Biochemist: The target is the SUF system FeS assembly protein, NifU family, from Thermotogales.

Target sequence: MIYSEFIMDYSKLKKFHGKIENAHKVEEGKNLSCGDEVTLYFLFDGDKIVDVKFEGHGCAISQASTNAMIEQIIGKTKEEAMQIMKNAENMMLGKEFDENILGPIVNFYDVKNYPMRVKCFLLPWKTLELALKSEG

Starting minibinder: DPLEMLEFFLGDVAHFANSGAEDAEARFAEIYQVADEMRKEFSSPEFKRRFKEMMAEVNRIVGEYLRRKAAQ

Predicted structure:
């Protein structure tokens, strides 16, 4: 069942919603396939991700994925966050991934069985990838 | 909670119908697949009543979307 307790709980989280005043990076992601939108706001200290918040609208899967992603990447380096992102992408594509790197993100595993929801899950992760690759 | 699950489900149906999604029809097909999974998994009288009410609303939303698209 796609609406697991984990997904419903993370879809309801409010603590990462909002903007960051004077954010070091702001990145917008849109997924025309599912109609979801997300804007990520980042604070960095060198290579370290210190804080992330988001705004946007989306289905329960994209909301849960965004909240869970933010929870996992705060306190990580940009390189570590990219590693988590690559493993999350691989999980959805049926490729090899490391459960230890994903941590709680592994709870989205069954989303791969709902092809129309995979892009909802990946939206925040692809937005993260854009933000970190374009960051100077 | 299965009743909370119905709330998330209906919210997602409304979102897909109103968001301008390019793949809305494929999403609705998958939505009916998910609805069938819920129907098979949960059998309490309260769930069955709420599910029936929710599906009537789902059918109305999807039907309205398809009529709008056909008129374009």
């Amino acid at each position: 069942m796609i609406y697991s307790e984990f997904i419903m709980d993370y879809s309801k989280l409010k603590k990462f919603h909002g903007k960051i005043e004077n954010a070091h990076k702001v990145e917008e992601g849109k997924n025309l396939s599912c109609g979801d939108e997300v804007t990520l706001y980042f604070l960095f200290d060198g290579d370290k991700i210190v804080d992330v918040k988001f705004e946007g609208h989306g289905c329960a899967i994209s909301q849960a994925s965004t909240n869970a992603m933010i929870e996992q990447i705060i306190g990580k380096t940009k390189e570590e966050a990219m590693q988590i992102m690559k493993n999350a992408e691989n999980m959805m594509l049926g490729k090899e991934f490391d459960e230890n790197i994903l941590g709680p993100i592994v709870n989205f595993y069954d989303v791969k069985n709902y092809p129309m929801r995979v892009k909802c899950f990946l939206l925040p992760w692809k937005t993260l990838e854009l933000a970190l690759k374009s960051e100077g | 909670d299965p009743l909370e699950m119905l709330e998330f489900f209906l919210g997602d149906v409304a979102h897909f119908a109103n968001s301008g999604a390019e793949d809305a029809e494929a999403r609705f097909a998958e939505i009916y697949q998910v609805a069938d999974e819920m129907r098979k998994e949960f059998s309490s009288p309260e769930f069955k009543r709420r599910f029936k009410e929710m599906m009537a609303e789902v059918n109305r939303i999807v039907g309205e979307y398809l009529r709008r698209k056909a008129a374009q």

Structural biologist: All the structures and binding outcomes here are computed, not measured.

Biochemist: The starting sequence is our template, the best design so far. Its Phe8 lies against the target's Tyr3, Met8, Ser11, Lys12 and Ala60. What does Phe8→Gln do?

Structural biologist: It gives a poorer predicted binder. Glutamine misses Ser11 and Lys12, and the binder's Asp12 loses its packing against Ala60. This patch probably prefers a larger, less polar side chain.

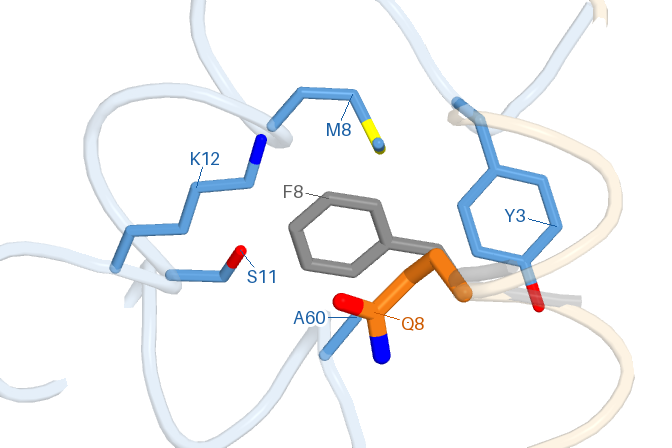
Phe8→Gln, with the old side chain gray, the new one orange, and target Tyr3, Met8, Ser11, Lys12 and Ala60 blue. Only one of the repeated predictions is pictured each time, with dashes for its possible hydrogen bonds; some don't hold up in repeat predictions, and the text doesn't count them.

Biochemist: Binder Asp12, also in the first helix, touches target Cys59, hydrogen-bonds to Tyr3 and the Ala60 backbone, and forms a salt bridge with Arg117. What about Asp12→Ala?

Structural biologist: The modelled interaction gets far weaker, and no reliable bound arrangement emerges. Alanine has neither the charge nor the side-chain oxygens for those bonds, which likely anchor the helix.

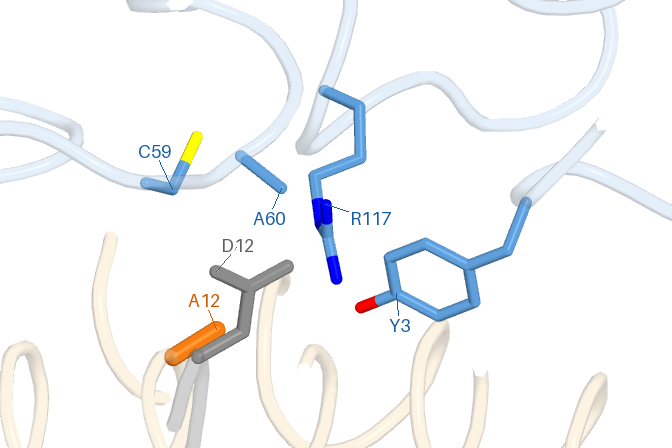
Asp12→Ala, overlaid on the template's pose, with target Tyr3, Cys59, Ala60 and Arg117.

Biochemist: In the binder's second helix, Gln33 only grazes target Tyr114. How does Gln33→Tyr fare?

Structural biologist: Predicted binding is about the same, so the template keeps glutamine. The new ring rests against Tyr114, but that added contact apparently brings little.

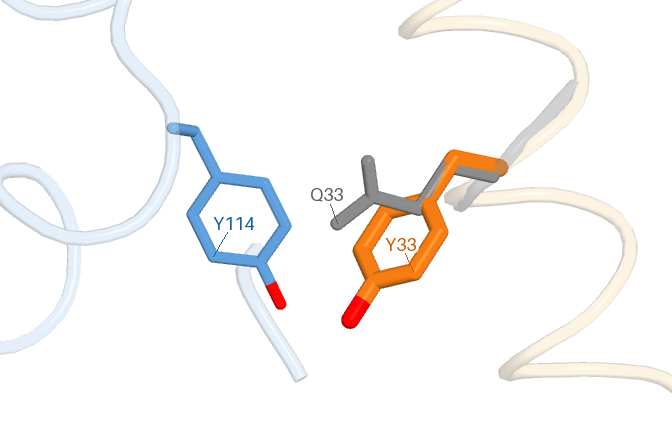
Gln33→Tyr beside target Tyr114.

Biochemist: And Met5→Phe? That first-helix methionine nestles among the target's Met1, Tyr3 and Met8.

Structural biologist: This design underperforms badly in silico. Phenylalanine touches the methionines but not Tyr3, while binder Phe8 and Asp12 lose packing against target Ser11 and Ala60, respectively. A rigid ring may not fit where a flexible chain does, disturbing contacts further along the helix.

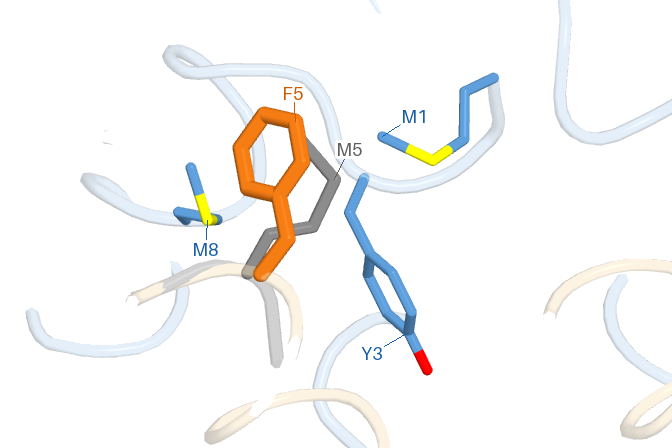
Met5→Phe among target Met1, Tyr3 and Met8.

Biochemist: At the binder's N-terminus, Asp1 hydrogen-bonds through its backbone to target Glu5. What happens with Asp1→Gly?

Structural biologist: The swap is predicted to boost binding, and this design becomes the template. The backbone bond survives, since it needs no side chain. Removing a negative charge near Glu5 plausibly eases repulsion.

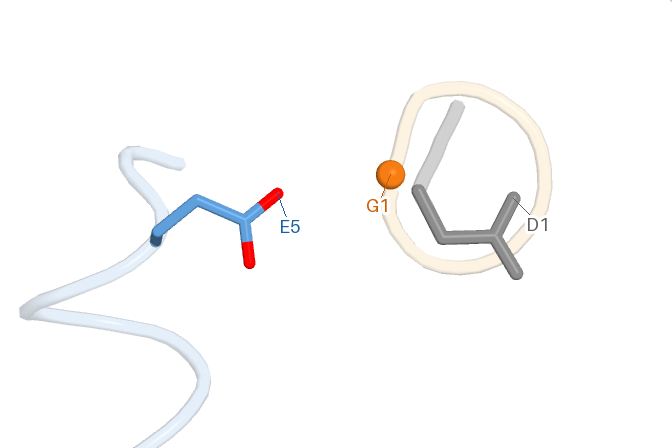
Asp1→Gly beside target Glu5.

Biochemist: What about Asp12→Leu, replacing the binder carboxylate that sits against target Cys59 and bonds to Tyr3, Ala60 and Arg117?

Structural biologist: That is a much poorer predicted binder, with no trustworthy placement on the target. Leucine is branched like aspartate, yet fails as alanine does. Together they suggest that the site needs charge and hydrogen bonding, and that filling the space is not enough.

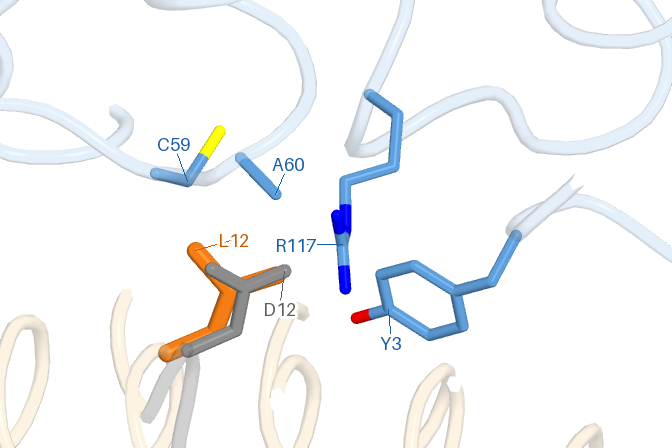
Asp12→Leu, overlaid on the template's pose, with target Tyr3, Cys59, Ala60 and Arg117.

Biochemist: Glu22, in the loop between those binder helices, touches target Leu32, and their backbones share a hydrogen bond. How does Glu22→Ile do?

Structural biologist: It performs on a par with the template in silico and is not kept. Isoleucine preserves both interactions, so the backbone probably matters more here than the side chain.

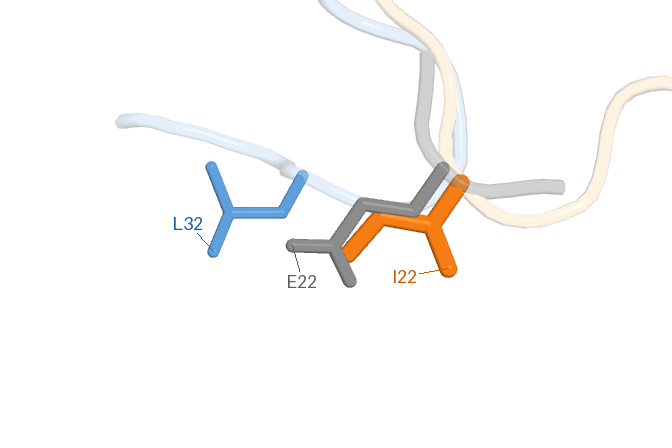
Glu22→Ile next to target Leu32.

Biochemist: Take the binder's Phe8 again, against target Tyr3, Met8, Ser11, Lys12 and Ala60. What comes of Phe8→Met?

Structural biologist: The modelled interaction holds steady, and phenylalanine stays. Methionine reaches all those partners except Lys12. Since glutamine falls short here, the likely requirement is hydrophobic bulk, with the aromatic ring and the Lys12 contact both optional.

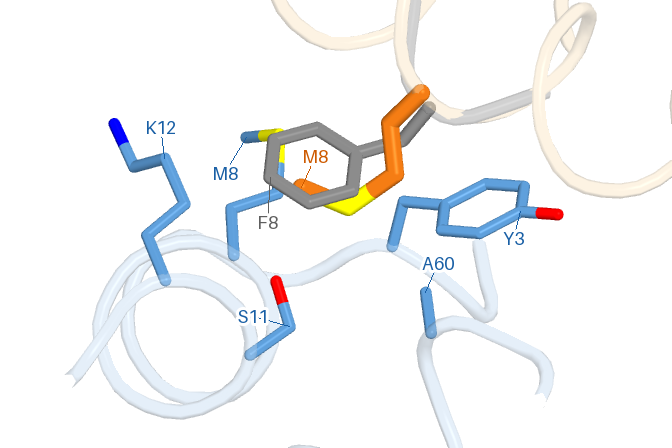
Binder Phe8→Met with target Tyr3, Met8, Ser11, Lys12 and Ala60.

Biochemist: In the template's loop, Ser19 touches target Gly35 and hydrogen-bonds to the Cys34 backbone. And Ser19→Ala?

Structural biologist: Predicted binding hardly moves, so serine remains. Alanine still meets Gly35 but cannot make the bond, and binder Asp23 loses its packing against target Ser33. Both losses seem cheap, perhaps because water can take over a hydrogen bond at a loop.

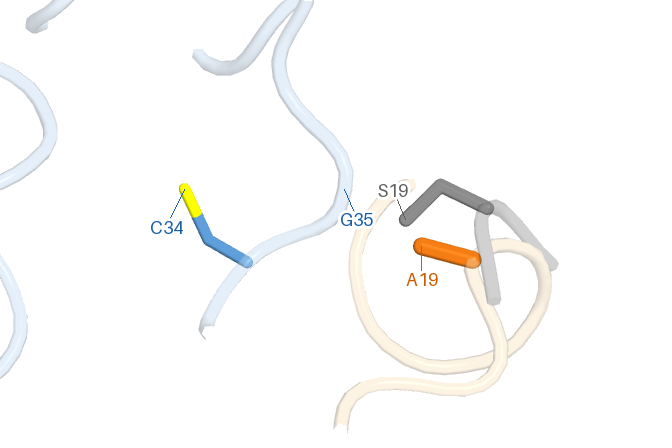
Ser19→Ala near target Cys34 and Gly35.

Biochemist: Ala26, in the binder's second helix, leans on target Met116. What does Ala26→Leu change?

Structural biologist: It is neither a better nor a poorer predicted binder, and the template stands. Leucine meets the same methionine and finds no new partner. There appears to be room for bulk but no reward for it.

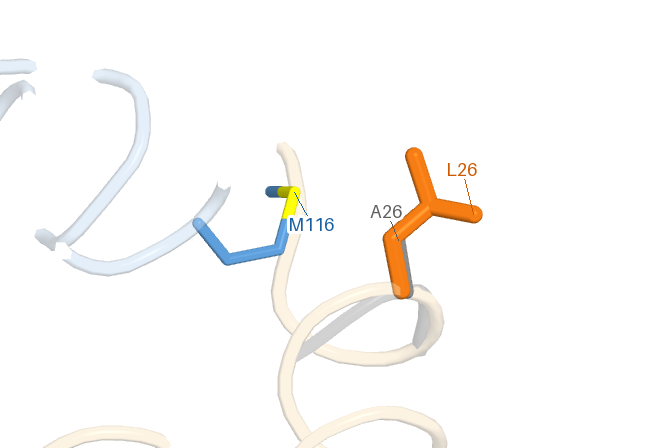
Ala26→Leu beside target Met116.

Biochemist: The binder's His15, in the first helix, hydrogen-bonds to target Asp36 and the Cys34 backbone, and lies along His57, Gly58 and Cys59. How about His15→Tyr?

Structural biologist: The two designs are about level in silico, so histidine stays. Tyrosine bonds to the target's Asp36, His57 and Gly35 backbone and still covers Gly58 and Cys59, while binder Ser19 loses touch with Gly35. Either polar ring seems to serve, trading one set of bonds for another.

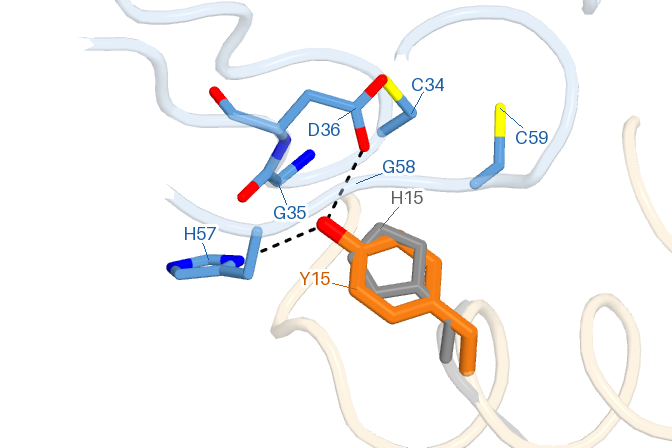
His15→Tyr with target Cys34, Gly35, Asp36, His57, Gly58 and Cys59.

Biochemist: On the same helix, binder Phe9 contacts just target Tyr3. What does Phe9→Asp do?

Structural biologist: It is predicted to diminish binding sharply. That is despite aspartate keeping the Tyr3 contact, hydrogen-bonding to it and forming a salt bridge with target Arg117. Contacts shift elsewhere too: binder Gly1 loses its bond to target Glu5, binder Glu4 trades packing against target Met8 for Lys12, and binder Met38 and Phe42 reach target Tyr3 and Met1, respectively. The new bonds don't explain the drop. Partly burying another carboxylate near binder Asp12 may cost more than they repay.

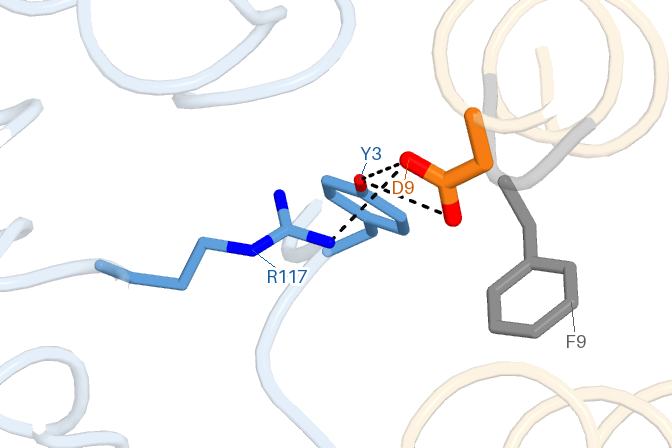
Phe9→Asp with target Tyr3 and Arg117.

Biochemist: Back in the binder's loop, Ala21 sits against target Cys34. What about Ala21→Ser?

Structural biologist: The modelled interaction is essentially unchanged, and the swap is left out. Serine gives up that contact for a hydrogen bond to the target's Ser33 backbone. The bonds from binder His15 to target Cys34 and from binder Glu22 to target Leu32 disappear, so gains and losses may cancel.

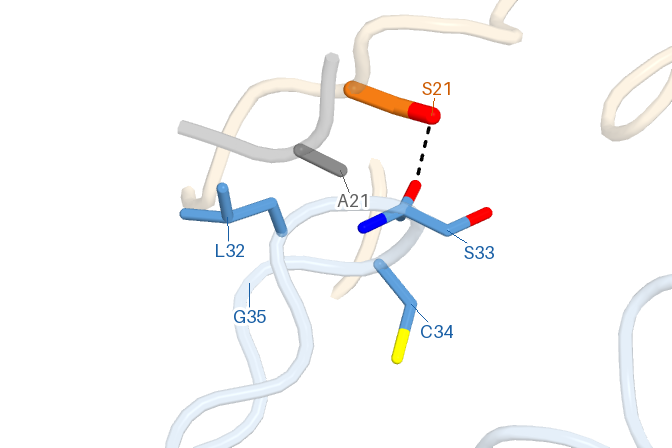
Ala21→Ser alongside target Leu32, Ser33, Cys34 and Gly35.

Biochemist: Ile31, in the binder's second helix, has no consistent contact with the target. How does Ile31→Gln fare?

Structural biologist: It outperforms the template in silico and takes its place. Glutamine hydrogen-bonds to target Tyr3 and Arg117, although binder Phe16 loses contact with target Cys34. Tyr3 and Arg117 are also partners of binder Asp12, so the amide probably reinforces that polar network from the second helix, which isoleucine cannot do.

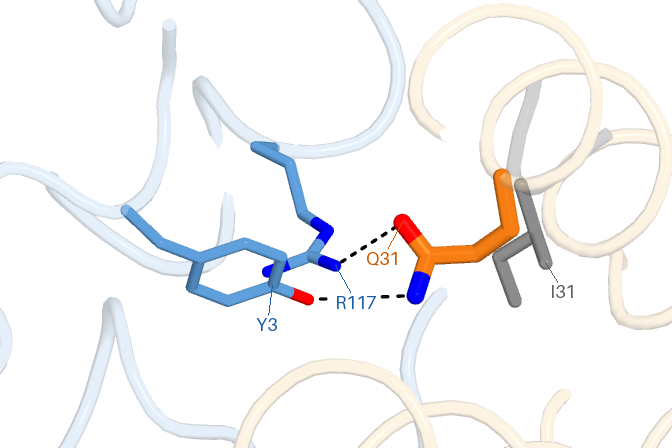
Ile31→Gln with target Tyr3 and Arg117.

Biochemist: And Phe9→Leu, where the binder's ring rests on target Tyr3?

Structural biologist: This is a comparable predicted binder, so phenylalanine stays. Leucine only brushes Tyr3, while binder Met38 gains contact with that tyrosine and binder Asp12 settles against target Ala60. Given the aspartate result, being nonpolar seems to matter more here than close contact with Tyr3.

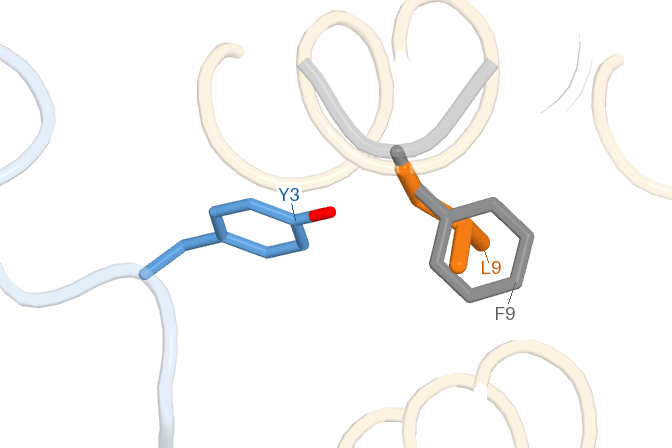
Phe9→Leu near target Tyr3.

Biochemist: The template's Phe16, in the first helix, now lies against target Cys59 and Arg117. What happens with Phe16→Ser?

Structural biologist: The modelled interaction gets much weaker. Serine makes no lasting contact with the target. Binder Gln31 also loses its bonds to target Tyr3 and Arg117, and binder His15 loses one to the target's Cys59 backbone. The ring probably both covers surface and braces the surrounding polar network.

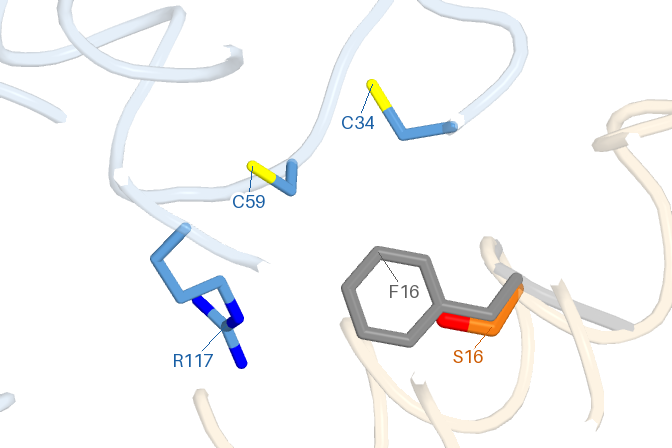
Phe16→Ser with target Cys34, Cys59 and Arg117.

Biochemist: Arg27, in the binder's second helix, hydrogen-bonds to target Ser33 and to the backbones of Ser33 and Met116. It also touches Cys34 and Met116 and sits near Arg117. What does Arg27→Leu do?

Structural biologist: It yields a better predicted binder, which becomes the template. Leucine keeps the contacts with Cys34 and Met116, though arginine's hydrogen bonds go, as does the bond from binder His15 to the target's Cys59 backbone. Removing a positive charge beside Arg117 while preserving the nonpolar fit likely outweighs those losses.

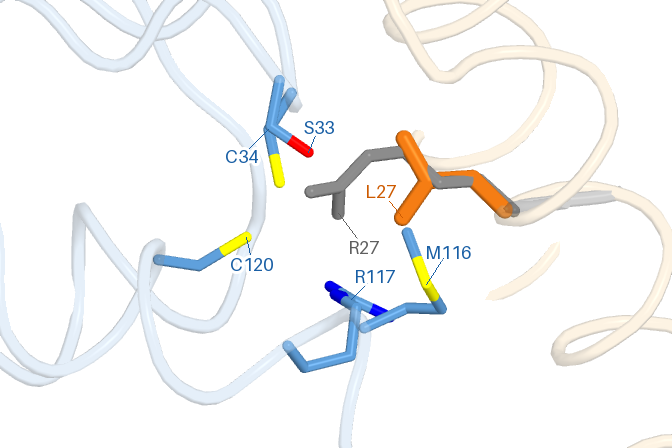
Arg27→Leu with target Ser33, Cys34, Met116, Arg117 and Cys120.

Biochemist: Which design comes out best overall?

Structural biologist: The one combining Asp1→Gly, Ile31→Gln and Arg27→Leu. It is a far better predicted binder than the start, and its interface is modelled with confidence.

Final sequence: GPLEMLEFFLGDVAHFANSGAEDAEALFAEQYQVADEMRKEFSSPEFKRRFKEMMAEVNRIVGEYLRRKAAQ

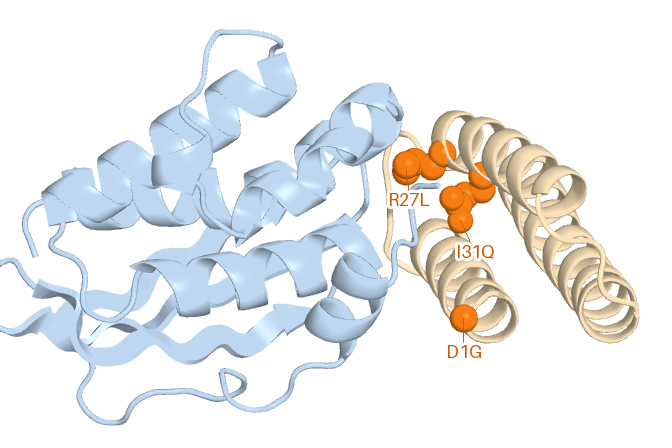
The final complex, with the target pale blue, the binder pale orange, and the side chains that differ from the start as orange spheres.

Biochemist: So what does this target want from a binder?

Structural biologist: The predictions favor a polar center around the target's Tyr3 and Arg117, supplied by a carboxylate at binder position 12 and an amide at 31, with a large ring at 16 beside them. Along the first helix, they favor flexible methionine at 5 and hydrophobic side chains at 8 and 9, where methionine and leucine, respectively, can stand in for phenylalanine. Leucine suits position 27, against target Cys34 and Met116, and glycine suits position 1. Either histidine or tyrosine serves at 15, and positions 19, 21, 22, 26 and 33 tolerate the swaps tried without benefit.

The predictions argue against a nonpolar residue at binder position 12, a rigid ring at 5, a small polar residue at 16, an amide at 8 and a carboxylate at 9. They also suggest avoiding like charges near the target's Glu5 and Arg117, even when removing one means giving up hydrogen bonds.